# Fitting a minibinder to a sortase surface

Our target is a sortase from Micrococcaceae, possibly a single domain of it: MLYPEIDADLPVQPRGVASDGQMDIPDDAAQAAWYQYGNAPADDVGTTVISAHAGSEETPVGPLYALQDAQEGEEVTVLDEAGTAHHYEVTQVEQLGKDGLDFTPYFERTGEHRLVLITCGGQWIDERGSYADNIIVVAEPLD

We start from this 74-residue minibinder: RSPPVRFAEELHGYLAAGDNAKFDELIKEFRRRYGKNSYAEAVAIQLQAMRDRPEKRPKYLPQFRRLMRKLAAQ

Folding the sequences together gives this model.
Amino acid sequence: MLYPEIDADLPVQPRGVASDGQMDIPDDAAQAAWYQYGNAPADDVGTTVISAHAGSEETPVGPLYALQDAQEGEEVTVLDEAGTAHHYEVTQVEQLGKDGLDFTPYFERTGEHRLVLITCGGQWIDERGSYADNIIVVAEPLD
Amino acid sequence: RSPPVRFAEELHGYLAAGDNAKFDELIKEFRRRYGKNSYAEAVAIQLQAMRDRPEKRPKYLPQFRRLMRKLAAQ
Repeated sequence: MLYPEIDADLPVQPRGVASDGQMDIPDDAAQAAWYQYGNAPADDVGTTVISAHAGSEETPVGPLYALQDAQEGEEVTVLDEAGTAHHYEVTQVEQLGKDGLDFTPYFERTGEHRLVLITCGGQWIDERGSYADNIIVVAEPLD
Repeated sequence: RSPPVRFAEELHGYLAAGDNAKFDELIKEFRRRYGKNSYAEAVAIQLQAMRDRPEKRPKYLPQFRRLMRKLAAQ
């Protein structure tokens, strides 16, 4: 996955659901997961979900750390397993707290096709005494 | 050099000298002054990791230098 405006370039692996019922994501923040039971980039409908940690022990500042700085109009490119490039434009950036968060709307298999990027897990925030909220970026296809 | 870059270089110097007490004191002030800048906070995260895991410092150092260049380009 390529997101030039935040200097992100990282591999994406197909992943399912972990034993805790959450999306399975590589422990190393340098790697992302595509939710393999969701929609693919080539699909005409529904949501492609890609997630990564913002930081990890192996990679304290990961490529998606700067997802918090995402802005509308910025371009994201996803290469599928066939090597086909799929281009998206950011249309929405949300910063959501850990408590009471419902990710269900971002895993919809119906409606117009979109890409959703999620950072999971945390940057420690000394001022809060807690880890950072999740960042959710919604992007729509560019033809 | 800009003030956040000079401060970050001093923090790295304290780690290199083994002065963890000085680092622990001043890293809080660095984050208080500059933490709204995402690259300054990223530098702070990387420095903290180098302090917390000194055995991994050689692995973390290249990214610290990359983040410092990004901070300096601001």

Let's look at the site. The target offers a hydrophobic patch, made of Pro60 and Val61 in a loop and Tyr65 in a helix. Its acidic Glu57 and Glu58 also sit in the loop, with Gln68 and Asp69 in the helix and Asp7 on a strand. The binder covers the patch with helices 3 and 4, and meets the glutamates with Arg53, Lys56 and Lys59.

Every structure and effect on binding here comes from a prediction model, not a laboratory test. Each trial edits the current lead, meaning the best design so far. Residues are the binder's unless I assign them to the target.

## Facing the target's loop

We begin with p.Tyr39Arg + p.Arg53Pro + p.Pro58Ala. Tyr39 in helix 3 and Pro58 in helix 4 have no lasting contacts, while Arg53, in the loop between, forms a salt bridge with target Glu57. If the binder takes on these edits, its engagement will likely be severely impaired. No reliable binding pose emerges. Proline removes a charge and restricts the backbone, making it a suspect, though the edits aren't separated.

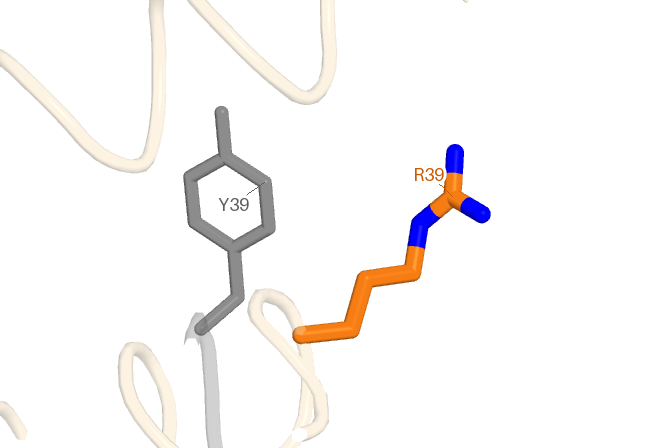
Here is p.Tyr39Arg laid onto the earlier pose, old side chain gray and new orange, with no target residue (blue in other close-ups) near enough to draw. In every panel, a dashed line is a polar contact in that particular model; only those that persist from model to model count as bonds in the text.

Trial 2 is p.Gln46Gly + p.Lys56Asn. Gln46 in helix 3 rests on target Pro60, and Lys56 in helix 4 pairs with target Glu57 and Glu58. Carrying these edits, the binder is predicted to attach far less firmly. The model cannot place it with confidence. Glycine may loosen the helix, while asparagine gives up a positive charge beside the acidic loop.

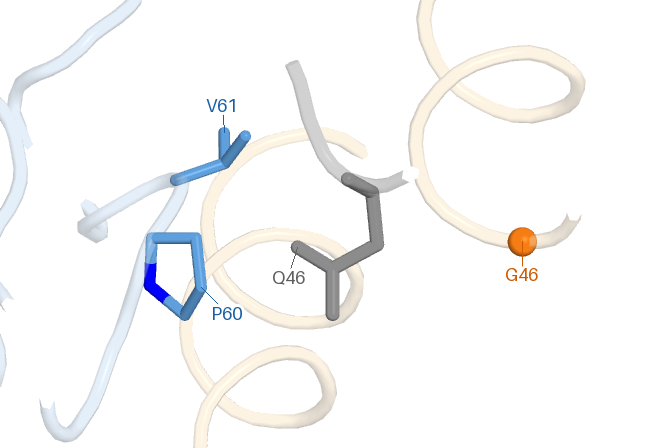
The edit p.Gln46Gly is overlaid on the earlier pose, beside target Pro60 and Val61.

Trial 3 makes just p.Pro58Glu, at a helix 4 position with no regular partner. In the model, this binder plausibly binds about the same, so we keep the starting design. The new glutamate finds no partner either, which probably explains the tolerance.

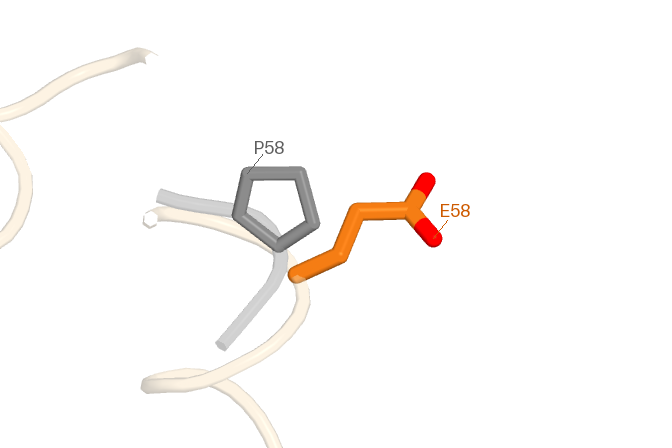
This is p.Pro58Glu, with no target residue close enough to show.

## Along helices 3 and 4

Trial 4 combines p.Ser38Lys + p.Glu41Asn + p.Leu67Met. In helix 3, Ser38 has a backbone hydrogen bond to target Tyr65 and also bonds to target Asp69, while Glu41 grazes target Tyr65 and Gln123. Leu67 in helix 4 lies against target Val61. For predicted binding, the combination is detrimental. Lys38 forms a salt bridge with target Asp69 and Asn41 hydrogen-bonds to target Tyr65, but Met67 hardly reaches target Val61. Perhaps the new polar contacts cannot repay the lost packing and the serine's bonds.

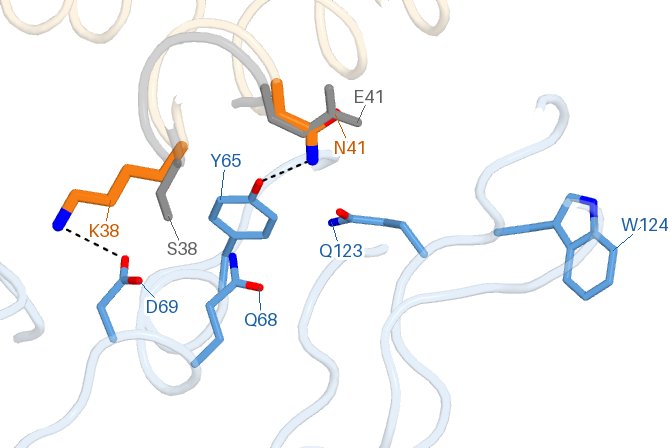
We see p.Ser38Lys + p.Glu41Asn with target Tyr65, Gln68, Asp69, Gln123 and Trp124.

Trial 5 brings p.Arg31Ala + p.Ala49Thr + p.Arg66Asp. Arg31 in helix 2 skims target Gln123, Ala49 in helix 3 sits against target Pro60, and Arg66 in helix 4 brushes target Asp7. Given these edits, the variant is expected to fall far short of the current lead. Its placement becomes uncertain. Branched threonine might crowd the target's proline, but we can't single it out.

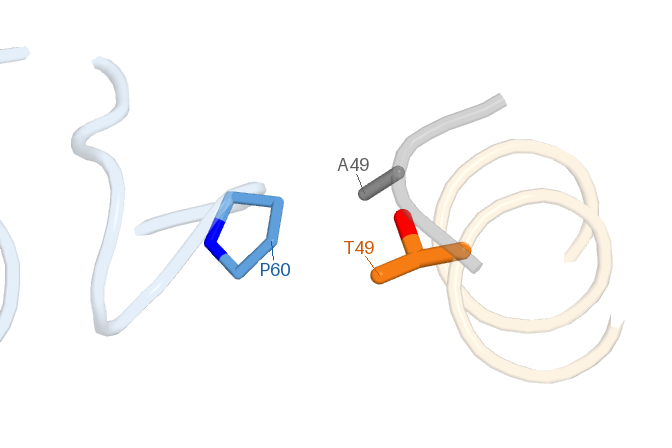
The edit p.Ala49Thr appears beside target Pro60.

Trial 6 is p.Lys56Asn + p.Arg66Lys, changing the lysine that pairs with the target's glutamates and the arginine near target Asp7. The modelled interaction is much weaker than the current lead's, and no dependable pose appears. Position 66 keeps its charge, and p.Lys56Asn also featured in trial 2, so suspicion falls on the lost Lys56 salt bridges.

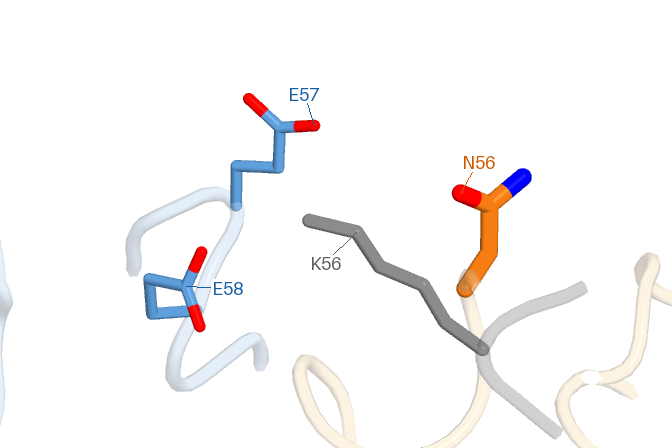
Here p.Lys56Asn is laid onto the earlier pose, with target Glu57 and Glu58.

## Around the target's strand and helix

Trial 7 tries p.Leu26Arg + p.Lys70Arg. Leu26 in helix 2 has no lasting target contact, and Lys70 in helix 4 only just reaches target Asp7. With these edits, engagement is predicted to be enhanced, and the variant becomes the current lead.

Arg70 forms salt bridges with target Asp7 and Asp69, hydrogen-bonds to the backbone of target Glu5 and Ile6, and leans on target Ile6 and Ala66. Arg66 also settles against target Asp7. Arginine's broad, charged tip can serve several partners at once, so Arg70 is the likelier contributor, although Arg26 could help without any contact of its own.

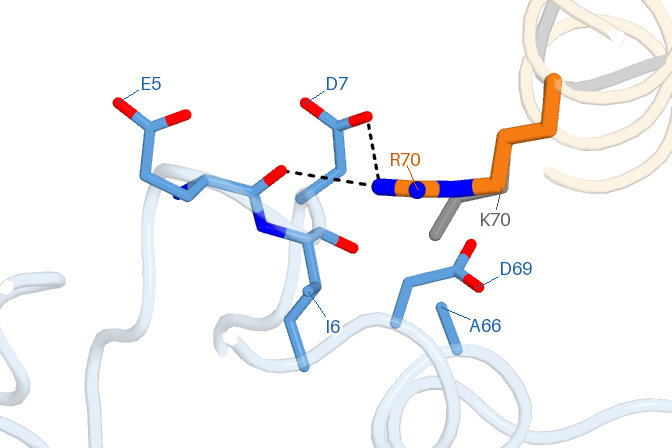
We see p.Lys70Arg among target Glu5, Ile6, Asp7, Ala66 and Asp69, with the old binder laid onto the new pose.

Trial 8 is p.Tyr39Asn + p.Ile45Asp. In this lead, Tyr39 touches target Tyr65 and hydrogen-bonds to target Asp69, while Ile45 in helix 3 covers target Pro60 and Val61. Carrying the pair, the binder is expected to attach much less firmly. Asn39 loses contact, and Asp45 trades the loop for target Tyr65. Putting a charge against a hydrophobic patch is plausibly the larger cost.

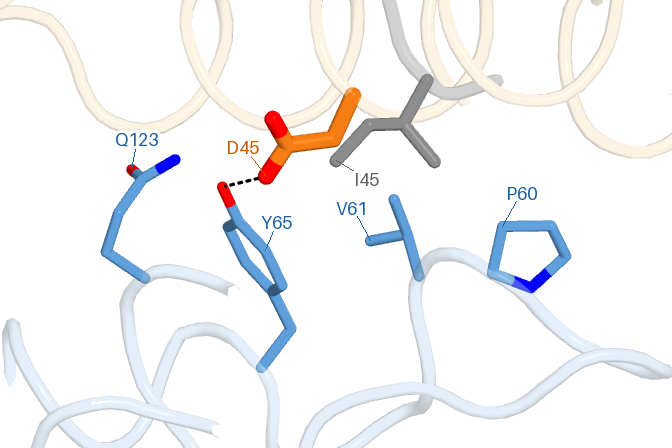
The edit p.Ile45Asp is shown with target Pro60, Val61, Tyr65 and Gln123.

Trial 9 makes p.Ser38Tyr, where serine currently hydrogen-bonds to target Tyr65 and Gln68. With tyrosine in place, the model suggests worse binding. The backbone bond to target Tyr65 survives, but the bond to target Gln68 gives way to packing against that residue and target Asp69. A small polar side chain seems to suit this edge better.

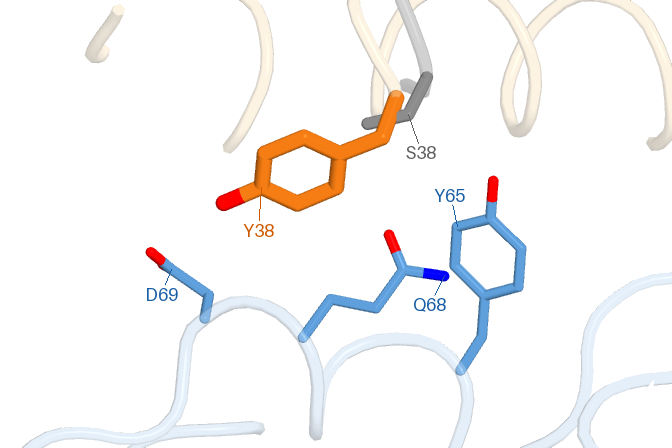
Here is p.Ser38Tyr beside target Tyr65, Gln68 and Asp69.

Trial 10, p.Arg66Glu, reverses the charge of a residue resting on target Asp7. For predicted binding, the edit is beneficial, and we carry it forward. Glu66 has no steady partner, and the binder shifts. Ile45 gains target Tyr65, Gln46 gains target Pro60, and Ser38 switches its hydrogen bonding to target Asp69, while Tyr39 leaves target Tyr65. The benefit may come indirectly, from reseating helix 3 on the patch.

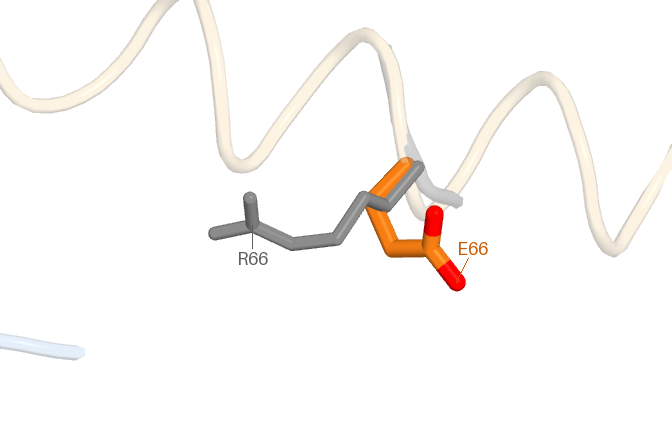
This is p.Arg66Glu, with the old binder laid onto the new pose and no target residue within drawing range.

## The surface around target Pro60

Trial 11 is p.Tyr60Lys. The binder's Tyr60, in helix 4, lies on target Pro60 and hydrogen-bonds to the backbone of target Glu57. This variant is expected to fall well below the current lead. No convincing pose is found. Despite the nearby acids, a flexible positive side chain apparently cannot replace a flat ring against proline.

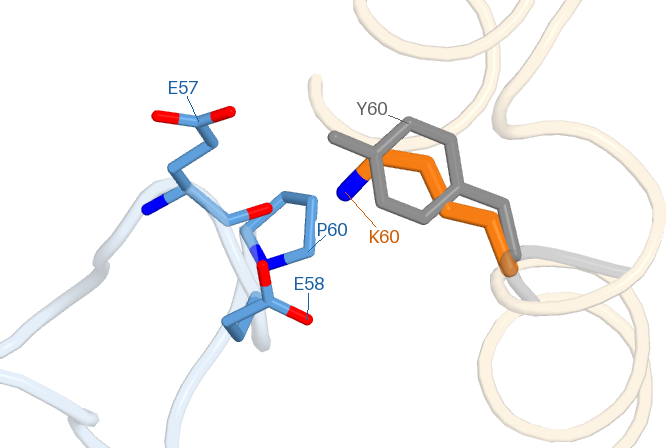
The edit p.Tyr60Lys is overlaid on the earlier pose, with target Glu57, Glu58 and Pro60.

Trial 12 joins p.Glu41Lys + p.Gln63Asp. Glu41 brushes target Tyr65, and Gln63 in helix 4 hydrogen-bonds to the backbone of target Glu58. The computed interaction is far weaker than the current lead's, and the binder's position is unresolved. Aspartate is shorter, lacks glutamine's hydrogen-bond donor and may be repelled by the acidic loop, though Lys41 could share the blame.

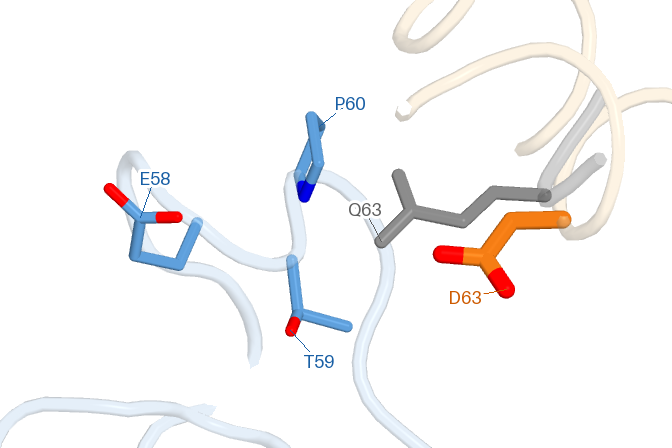
Here p.Gln63Asp is laid onto the earlier pose, near target Glu58, Thr59 and Pro60.

Trial 13 is p.Tyr39Phe + p.Ile45Leu + p.Lys56Leu. Tyr39 now has no stable contact, Ile45 spans target Pro60, Val61 and Tyr65, and Lys56 pairs with the target's glutamates. If the binder takes these on, its predicted engagement is impaired. Phe39 stays unengaged, Leu45 loses target Pro60, and Leu56 merely grazes target Glu57. Either the altered shape at 45 or the missing charge at 56 could be responsible.

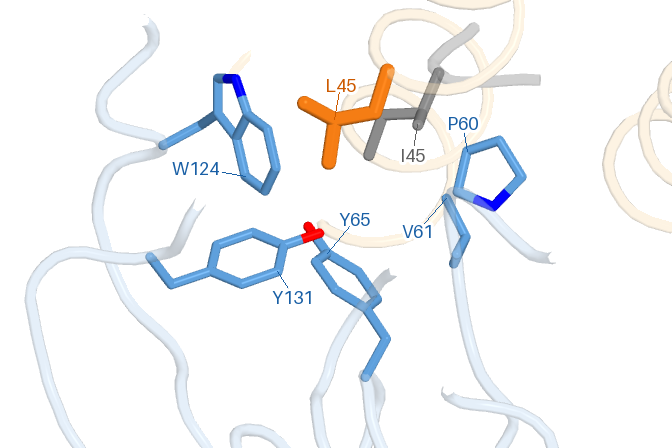
We see p.Ile45Leu with target Pro60, Val61, Tyr65, Trp124 and Tyr131.

Trial 14, p.Tyr60Phe, removes the hydroxyl from the tyrosine that contacts target Glu57 and Pro60. The binder is predicted to attach about as firmly, so the current lead stays. The hydrogen bond disappears, but Phe60 still covers target Pro60. Set beside the lysine result, this suggests that the ring matters more than the hydroxyl.

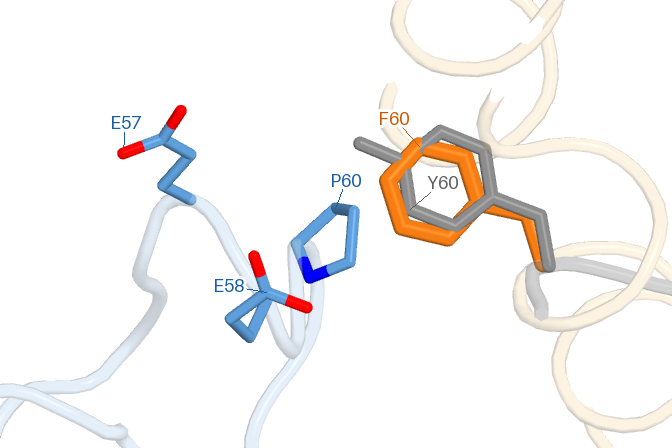
The edit p.Tyr60Phe appears with target Glu57, Glu58 and Pro60.

Trial 15 combines p.Tyr39Lys + p.Pro58Glu + p.Tyr60Trp. Of the old residues, only Tyr60 has steady contacts, again with target Glu57 and Pro60. In the model, this binder plausibly binds better, and it becomes the current lead.

Trp60 keeps the packing and hydrogen-bonds to the backbone of target Glu58, while the binder's own Lys39 and Glu58 have no lasting partners. Arg70 regains a salt bridge with target Asp7 that had lapsed, and Lys56 lets go of target Glu57. It is tempting to credit the larger ring, but this trial doesn't isolate it.

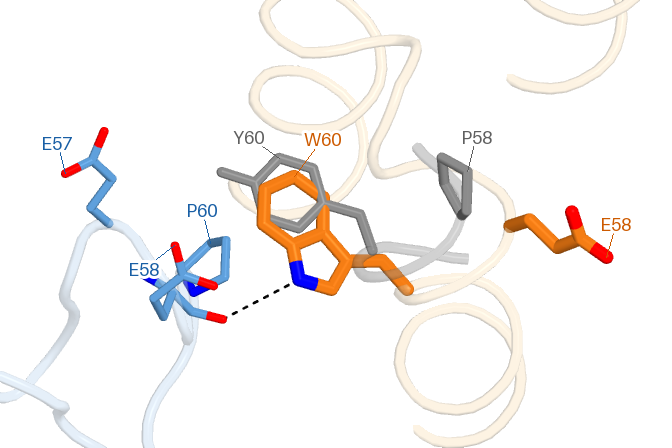
Here are p.Tyr60Trp + p.Pro58Glu, with the target's Glu57, Glu58 and Pro60.

## The hydrophobic patch and its rim

Trial 16 is p.Ser38Ile + p.Glu41Lys + p.Ala42Glu, all in helix 3. Ser38 bonds to target Asp69, Glu41 skims target Tyr65, and Ala42 nestles against target Val61 and Tyr65. For modelled binding, the set is strongly detrimental. Ile38 lies along the target's helix without the hydrogen bond, Lys41 approaches the like-charged target Arg128, and Glu42 presses a charge onto the patch. Gln46 also loses target Pro60. Any of these could contribute.

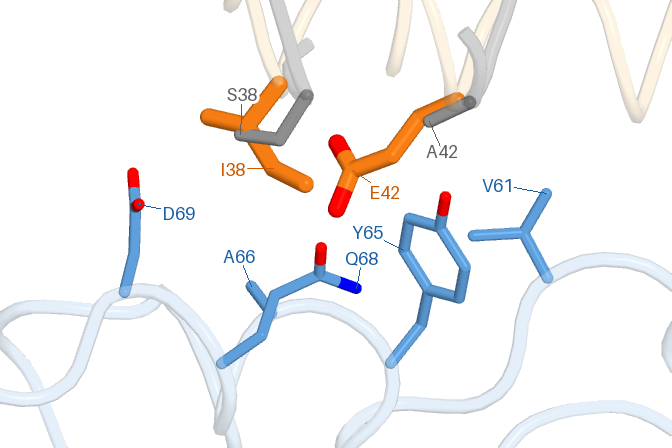
We see p.Ser38Ile + p.Ala42Glu with target Val61, Tyr65, Ala66, Gln68 and Asp69.

Trial 17 brings p.Gln46Asn + p.Arg53Pro. Gln46 touches target Pro60, and Arg53 now bridges to target Glu57 and Glu58. The variant is expected to trail the current lead by a wide margin. As in trial 1, which also had proline here, no trustworthy pose emerges. That points toward position 53, although the shorter Asn46 may also lose its reach.

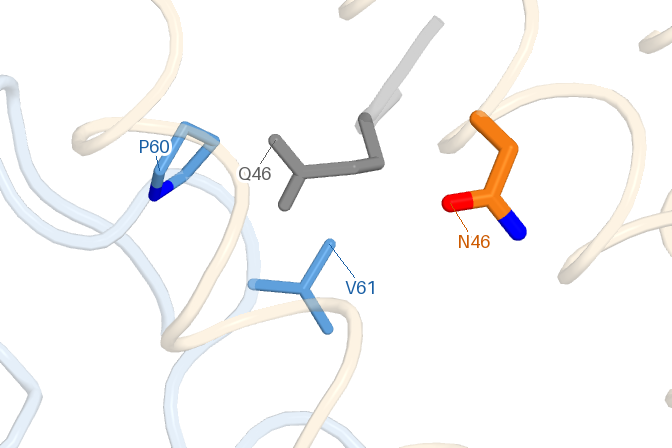
The edit p.Gln46Asn is overlaid on the earlier pose, beside target Pro60 and Val61.

Trial 18 changes that same neighbor of target Pro60 on its own, with p.Gln46Phe. The predicted interaction is weaker than the current lead's. Phe46 touches target Val61 as well as target Pro60, so the contacts don't explain the loss.

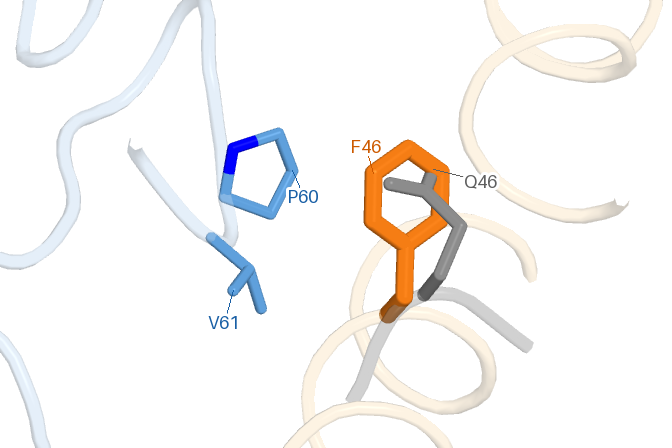
This is p.Gln46Phe with target Pro60 and Val61.

Trial 19, p.Trp60Tyr, restores tyrosine where tryptophan meets target Pro60 and the backbone of target Glu58. Engagement is predicted to be roughly preserved, and the current lead keeps tryptophan. Tyr60 covers the same proline and bonds to the backbone of target Glu57, and Lys56 recovers its salt bridge to that residue. So tryptophan alone probably doesn't explain trial 15. The edits at 39 and 58 may matter, in ways their contacts don't reveal.

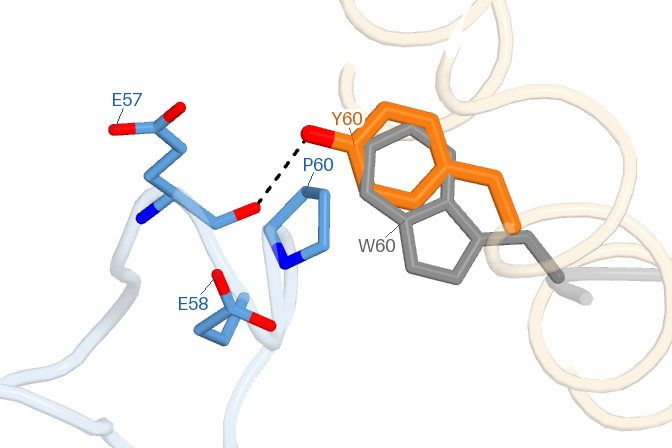
Here is p.Trp60Tyr with target Glu57, Glu58 and Pro60.

## The whole interface

The best design is the one from trial 15: RSPPVRFAEELHGYLAAGDNAKFDERIKEFRRRYGKNSKAEAVAIQLQAMRDRPEKREKWLPQFRELMRRLAAQ

It carries p.Leu26Arg + p.Tyr39Lys + p.Pro58Glu + p.Tyr60Trp + p.Arg66Glu + p.Lys70Arg. It is predicted to bind far better than the start, with a confidently modelled interface.

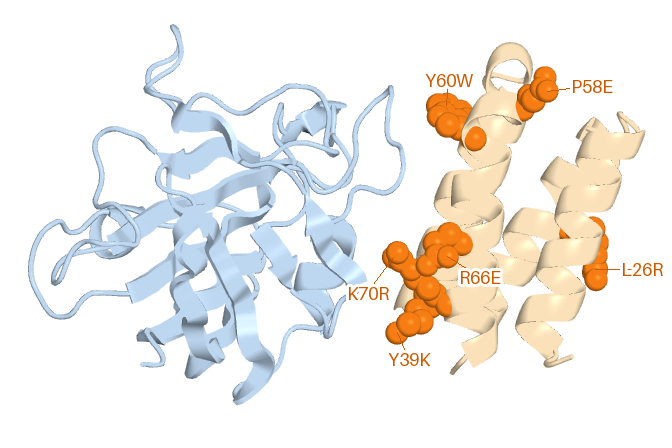
The whole final complex has the target in pale blue and the binder in pale orange, with side chains that differ from the start as orange spheres.

So what does this target want? The predictions favor a close fit over its Pro60, Val61 and Tyr65, supplied by small Ala42 and Ala49, hydrophobic Ile45 and Leu67, and Gln46. At binder position 60 they favor an aromatic ring, with tyrosine, phenylalanine and tryptophan faring similarly.

Around that center, they favor positive Arg53, Lys56 and Lys59 facing the target's glutamates, arginine at 70 reaching target Asp7, and a small hydrogen-bonding residue at 38. Positive charge isn't preferred everywhere, since glutamate outperforms arginine at 66.

They argue against lysine at 60 and bulky rings at 38 or 46. Less directly, because those edits came in groups, they also warn against acids at 42, 45 or 63, proline at 53, and giving up the positive charge at 56.